Researcher: A helical tryptophan, flanked by an aspartate and a loop carrying a phenylalanine, marks this site on the chi subunit of DNA polymerase III from Sulfurivirga.

The target is: MPAWLPDANQRGVVFHVLQTQAPRFRLQHLIRLLEALWAAGRQCDLRLPSEQAVHTLDRQLWQYRADAFLPHALGSEAPETPIRLWADASPQQGDILINLHPQLPEHFKGFKLTLELLDQSPELIERGRERYRTFKKAHAVTPEVLKLTEEMLNP

The starting minibinder is: SSEIEKLTKEKDEVIKRVKESGMKNELRMLLIKLETKIQELKKEPSEETAEEIKQILKEIRDELN

Predicted starting complex, target first:
Amino acid sequence: MPAWLPDANQRGVVFHVLQTQAPRFRLQHLIRLLEALWAAGRQCDLRLPSEQAVHTLDRQLWQYRADAFLPHALGSEAPETPIRLWADASPQQGDILINLHPQLPEHFKGFKLTLELLDQSPELIERGRERYRTFKKAHAVTPEVLKLTEEMLNP
Amino acid sequence: SSEIEKLTKEKDEVIKRVKESGMKNELRMLLIKLETKIQELKKEPSEETAEEIKQILKEIRDELN
């Protein structure tokens, strides 16, 4: 089991902070994370910045392997799907929220676990700092921080 | 376990065919059901679940023709 994979009893907020800058590493880790969570029987809701970002990720998840399908859909179209993609509307509760949106999700406490996926790009460094302060000060939640090296991302 | 391996191989083959035909929403919904039912079968084997998988595979193959 990878050290970064949440167990069934983990609650709260966790930051996956990739020690890389190129977007392809963040996408590769997201796919591996979703595969592992699916294999563990977890449901994931992903919150994206826009409808265009949702459609882009939808295509990327469809195409990542020729003979594999990670079961995902637009959340509004297939609410019982193990991996649901959201832009404007997201559920108020669930299992795992994976936040890929620049804003803090409004209903994150309704989820067993909230996951922020960050890297070393200037935008995501700033987002990580702001988000950590917001969780601590506004919500009295201290995020667990997991630093993910390129070697851990490419085993 | 032999039946699970056979159905998993049929799933993999059908996935390749669906991807070659293009991304159609009806086929996507059937693939989601297929993956979910195979995971159920692996976790808790049952003839009912195996028959549901066979029916889903038939439905996908019919849509591909």

Modeller: Every structure and every effect on binding discussed here is computed, not measured.

Researcher: What does mutating the binder's Met23 to Tyr do, in helix 2?

Modeller: It is predicted to be tolerated, with no real change, so the parent stays. Methionine rests against target Trp62, whereas tyrosine finds no lasting partner. Binder Lys24 now meets that tryptophan, which may compensate.

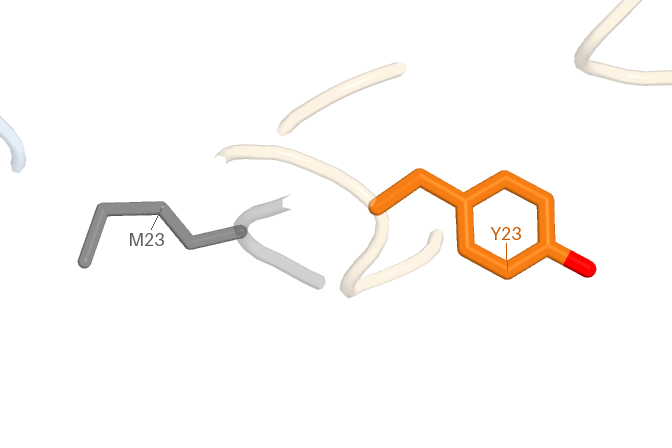
Met23 to Tyr, with the old binder laid onto the new pose, the old side chain gray and the new orange; target residues, otherwise blue, are too distant to draw. Only one of the repeated predictions is pictured each time, with dashes for its possible hydrogen bonds; the text goes by what most predictions agree on, which may be fewer bonds.

Researcher: And Lys19 to Ile, in helix 1?

Modeller: That is predicted to be severely damaging. Lysine hydrogen-bonds to the target backbone at Trp62, Arg65 and Ala68. Isoleucine's side chain cannot donate such bonds, which probably explains why the variant has no reliable placement.

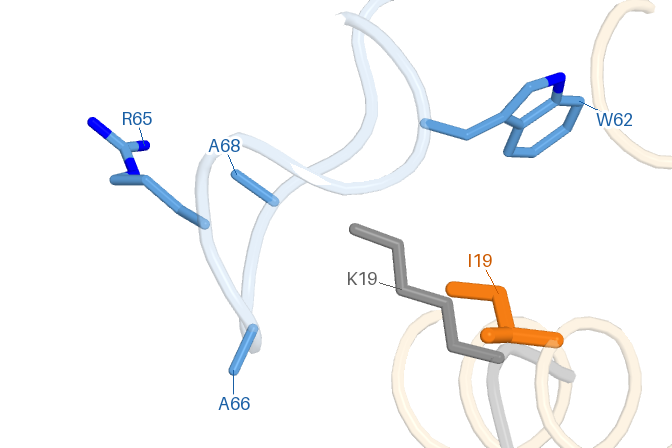
Lys19 to Ile, with target Trp62, Arg65, Ala66 and Ala68.

Researcher: What about Leu31 to Tyr, in helix 2?

Modeller: The prediction is strongly damaging. Leucine nestles against the target's Trp62 and Phe69, and with tyrosine the docking becomes uncertain. A long ring with a polar tip may not fit beside those aromatics.

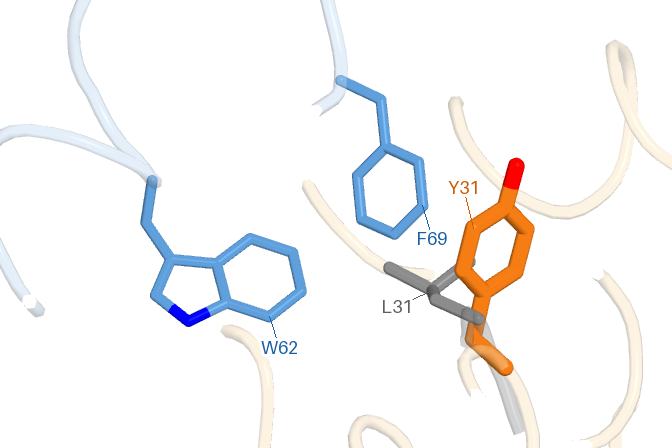
Leu31 to Tyr, beside target Trp62 and Phe69.

Researcher: Arg28 to Val, on the same helix?

Modeller: It is predicted to be very damaging. Arginine forms a salt bridge with target Asp58 and a hydrogen bond with target His72. Short, nonpolar valine can supply neither, and no convincing complex emerges.

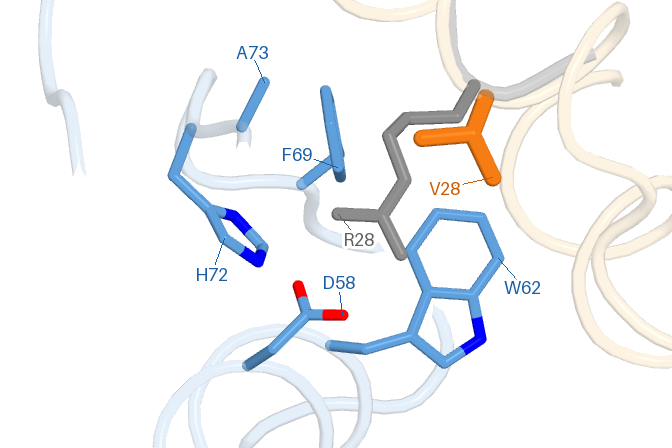
Arg28 to Val, laid onto the earlier pose, with target Asp58, Trp62 and His72.

Researcher: How does Asp12 to Tyr fare, in helix 1?

Modeller: It is predicted to be tolerated, level with the parent, and is not kept. Aspartate only grazes target Asp67. Tyrosine lies against it, but the added contact brings no evident benefit.

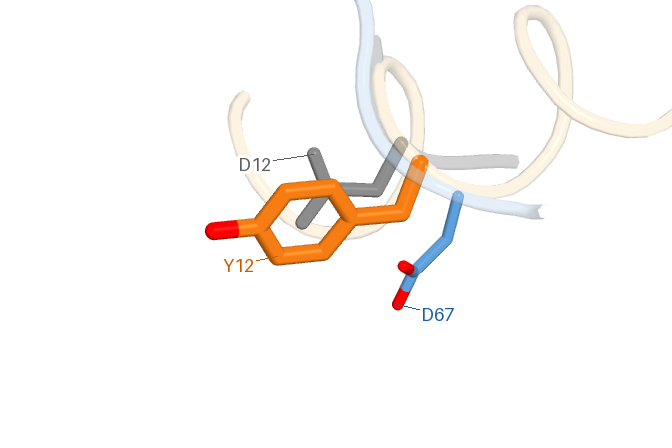
Asp12 to Tyr, with target Asp67.

Researcher: And Leu31 to Gln?

Modeller: This mutation is predicted to be damaging. The binder's position becomes doubtful, plausibly because a polar amide is a poor substitute for leucine against the target's Trp62 and Phe69 rings.

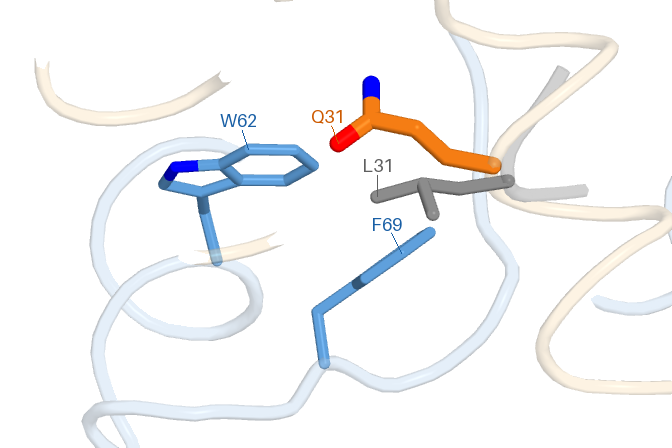
Leu31 to Gln, with target Trp62 and Phe69.

Researcher: What happens with Ile15 to Ala, in helix 1?

Modeller: A damaging effect is predicted. Isoleucine covers the target loop at Asp67, Ala68 and Phe69. Alanine likely leaves too little side chain to do so, and the variant cannot be placed with confidence.

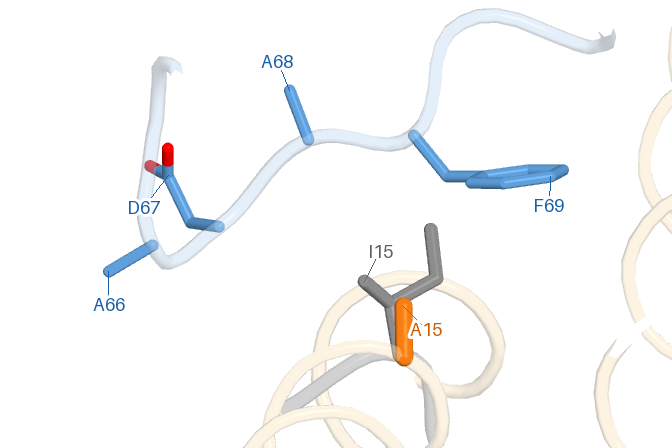
Ile15 to Ala, with target Asp67, Ala68 and Phe69.

Researcher: Arg28 to Met?

Modeller: It is predicted to be damaging. Methionine cannot reproduce arginine's polar bonds to target Asp58 and His72, and the pose is unsettled. The penalty is smaller than with valine, perhaps because a long, flexible chain better mimics arginine's stem.

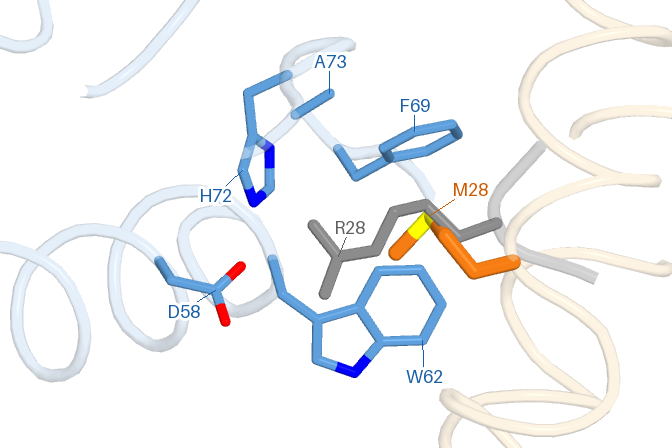
Arg28 to Met, with target Asp58, Trp62 and His72.

Researcher: What of Glu35 to Asp, in helix 2?

Modeller: That comes out as damaging in the prediction. Glutamate lies against target Trp38 and Pro71, while aspartate gives no dependable arrangement. The charge is unchanged, so shorter reach or aspartate's weaker preference for helices may be responsible.

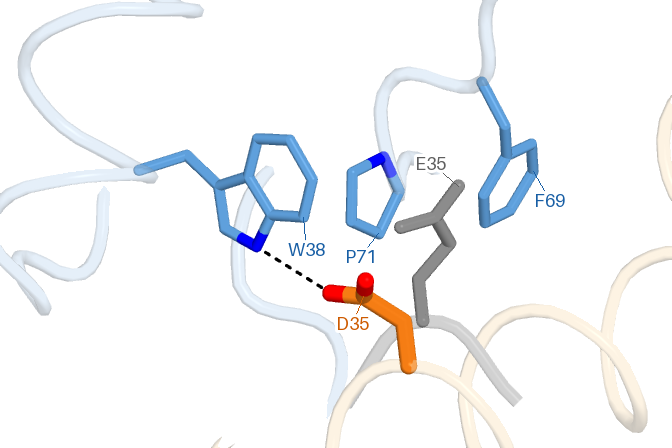
Glu35 to Asp, with target Trp38, Phe69 and Pro71.

Researcher: And Leu27 to Phe, also in helix 2?

Modeller: It is predicted to be advantageous, and this variant becomes the parent. Neither side chain holds a steady contact with the target, so the effect seems indirect. Binder Lys24 gains a salt bridge to target Asp58 and replaces binder Met23 against target Trp62. Near target Asp67, binder Lys16 loses contact and binder Asp12 brings a like charge close. Phenylalanine may adjust how the binder's helices sit together.

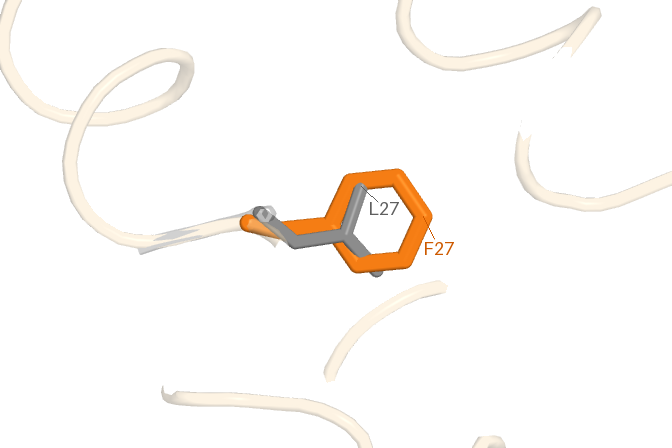
Leu27 to Phe, with no target residue near enough to draw.

Researcher: On that parent, what does Leu31 to Asn do?

Modeller: The mutation is predicted to be damaging. Asparagine still meets target Phe69, but both it and binder Val18 lose target Trp62. Binder Arg28 moves against that tryptophan and binder Glu35 bonds to the target's Phe69 backbone, apparently without making up for leucine's hydrophobic fit.

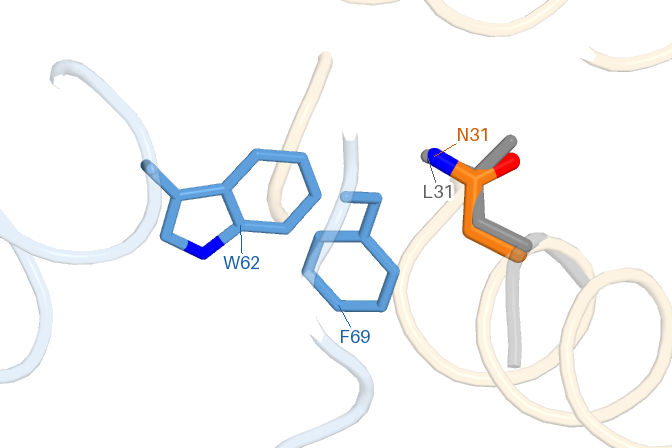
Leu31 to Asn, with target Trp62 and Phe69.

Researcher: Arg28 to Asp?

Modeller: Heavily damaging, by prediction. The parent's arginine pairs with target Asp58, bonds to both side chain and backbone of target His72, and touches target Ala73. Aspartate loses all of this and merely brushes target Phe69. Its negative charge probably suits the acidic neighbourhood poorly too.

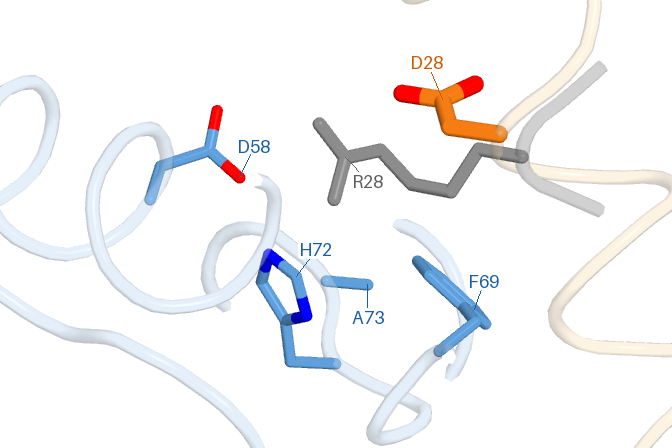
Arg28 to Asp, with target Asp58, Phe69, His72 and Ala73.

Researcher: How about Lys19 to Arg?

Modeller: It is predicted to be damaging. Arginine keeps lysine's backbone hydrogen bonds and adds one to target Ala66. However, both it and binder Val18 stop packing against target Trp62, and binder Lys24 loses its salt bridge. The broader head may disturb the surrounding fit more than the extra bond repays.

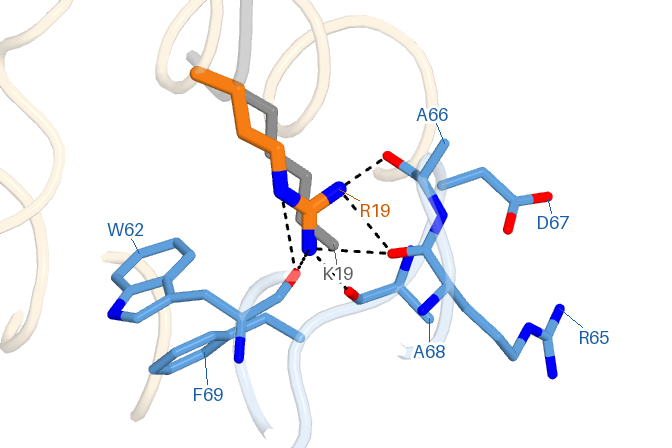
Lys19 to Arg, with target Trp62, Arg65, Ala66 and Ala68.

Researcher: And Glu35 to Trp?

Modeller: A severely damaging result is predicted. In this parent, glutamate fits against target Trp38, Phe69 and Pro71. Tryptophan yields no trustworthy pose, suggesting that its rigid bulk cannot be accommodated there.

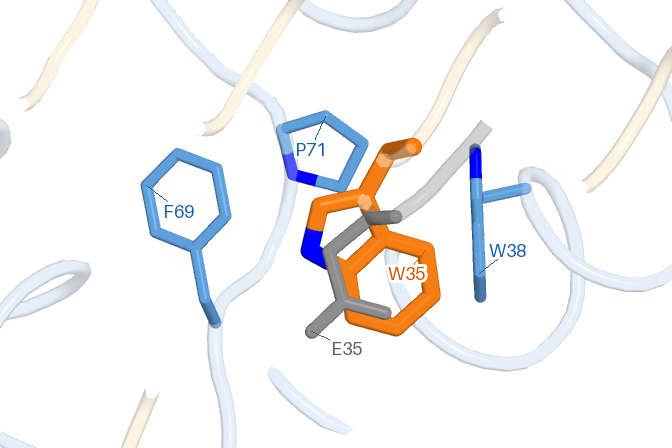
Glu35 to Trp, with target Trp38, Phe69 and Pro71.

Researcher: What does Thr36 to Ile do, in helix 2?

Modeller: It is predicted to be advantageous and is carried forward with Phe27. Threonine has no stable target partner, whereas isoleucine reaches target Pro82. Hydrophobic contact with the proline ring plausibly outweighs binder Glu35 slipping off target Trp38.

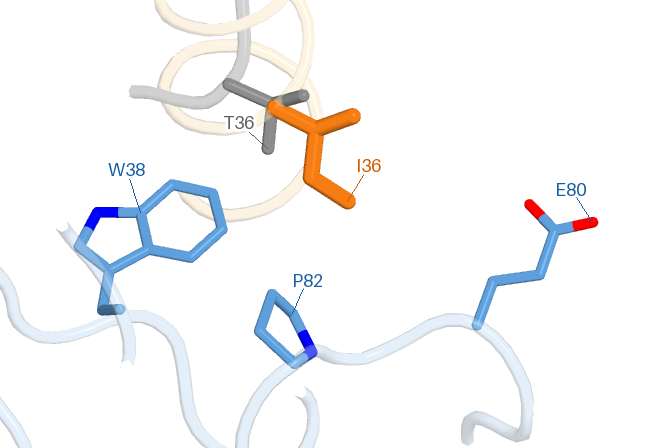
Thr36 to Ile, with target Trp38, Glu80 and Pro82.

Researcher: Asp12 to Ile?

Modeller: The prediction is advantageous, and the mutation joins the parent. Both side chains only skim target Asp67. Binder Lys16 regains that aspartate and binder Arg28 settles against target Trp62, while binder Val18 leaves the tryptophan and binder Lys24 loses its salt bridge. Removing a negative charge may help, but tyrosine also removed it, on an earlier parent, without benefit. The contacts do not fully explain the gain.

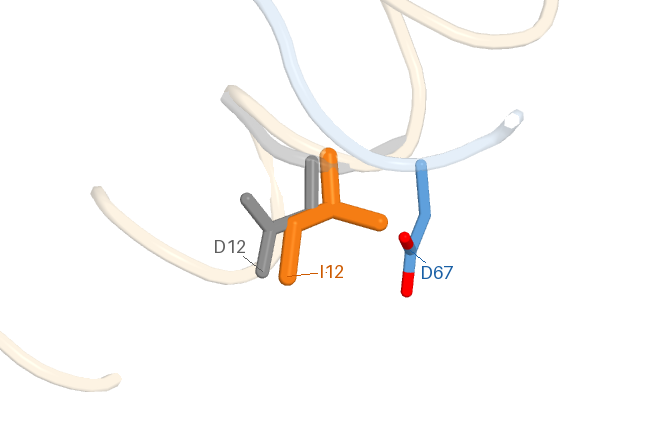
Asp12 to Ile, with target Asp67.

Researcher: What about Arg28 to Glu?

Modeller: It is predicted to be damaging. Arginine's contacts with target Trp62, His72 and Ala73 vanish, and its salt bridge to target Asp58 gives way to neighbouring negative charges. Binder Lys24 pairs with that aspartate again and binder Val18 returns to the tryptophan, possibly softening the loss.

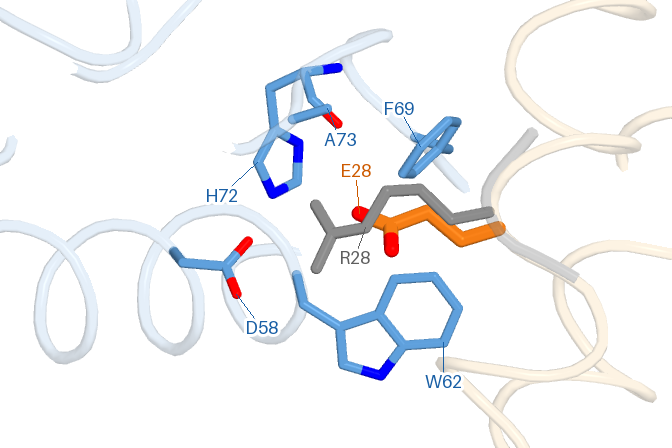
Arg28 to Glu, with target Asp58, Trp62, His72 and Ala73.

Researcher: And Ile32 to Gln, in helix 2?

Modeller: That is predicted to be strongly damaging. Isoleucine spans target Phe69, Pro71 and Thr81. Glutamine keeps the latter two and hydrogen-bonds to the threonine, but both it and binder Ile15 lose the phenylalanine. Binder Arg28 also comes off target Trp62 and Ala73. Despite contacts regained elsewhere, uncovering the phenylalanine appears costly.

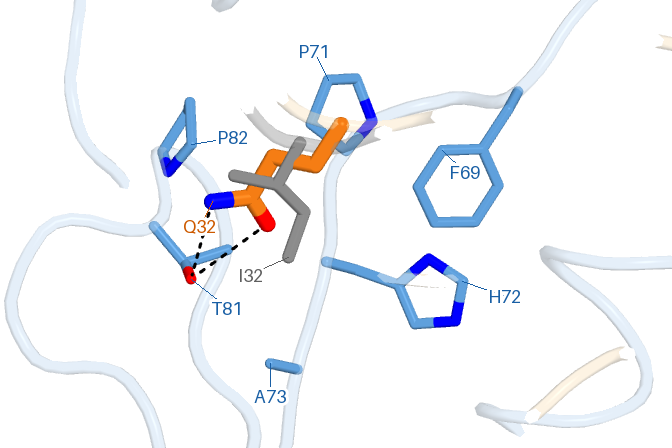
Ile32 to Gln, with target Phe69, Pro71 and Thr81.

Researcher: How does Gln39 to Tyr fare, further along that helix?

Modeller: It is predicted to be tolerated, making little difference, and the parent is retained. Both side chains lean on target Trp38, and tyrosine also reaches target Gly41. Binder Val18 replaces binder Arg28 against target Trp62 and binder Lys24 recovers its salt bridge, with no apparent net gain.

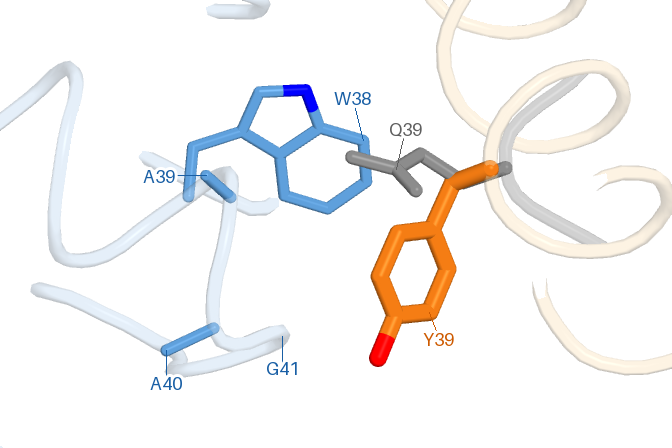
Gln39 to Tyr, with target Trp38 and Gly41.

Researcher: Which design is best overall?

Modeller: The one combining Leu27 to Phe, Thr36 to Ile and Asp12 to Ile. Together they are predicted to be highly advantageous over the start, and the modelled interface is confident.

Its sequence is: SSEIEKLTKEKIEVIKRVKESGMKNEFRMLLIKLEIKIQELKKEPSEETAEEIKQILKEIRDELN

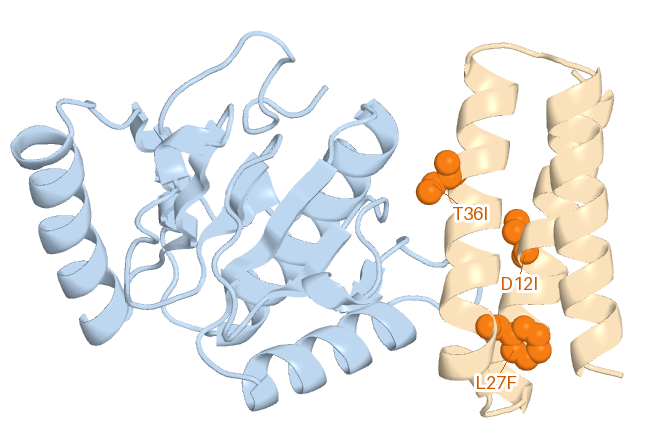
The whole final complex, with the target pale blue, the binder pale orange and side chains that differ from the start as orange spheres.

Researcher: So what does this target want from a binder?

Modeller: The predictions favor two positive anchors on the binder: Lys19, donating hydrogen bonds to the target backbone at Trp62, Arg65 and Ala68, and Arg28, engaging target Asp58 and His72. They also favor aliphatic side chains at binder Ile15, Leu31 and Ile32 around target Phe69, with the leucine reaching target Trp62 as well. Binder Glu35 suits the surface by target Pro71, and binder Ile36 extends the hydrophobic contact to target Pro82. The binder's Phe27 and Ile12 seem to help indirectly, while its positions 23 and 39 accept tyrosine.

In the binder, the predictions argue against replacing either anchor, even Lys19 with arginine, putting polar amides at 31 or 32, shortening 15 or 35, and placing large aromatics at 31 or 35. An extra hydrogen bond does not appear worth the loss of packing against the target's Trp62 or Phe69.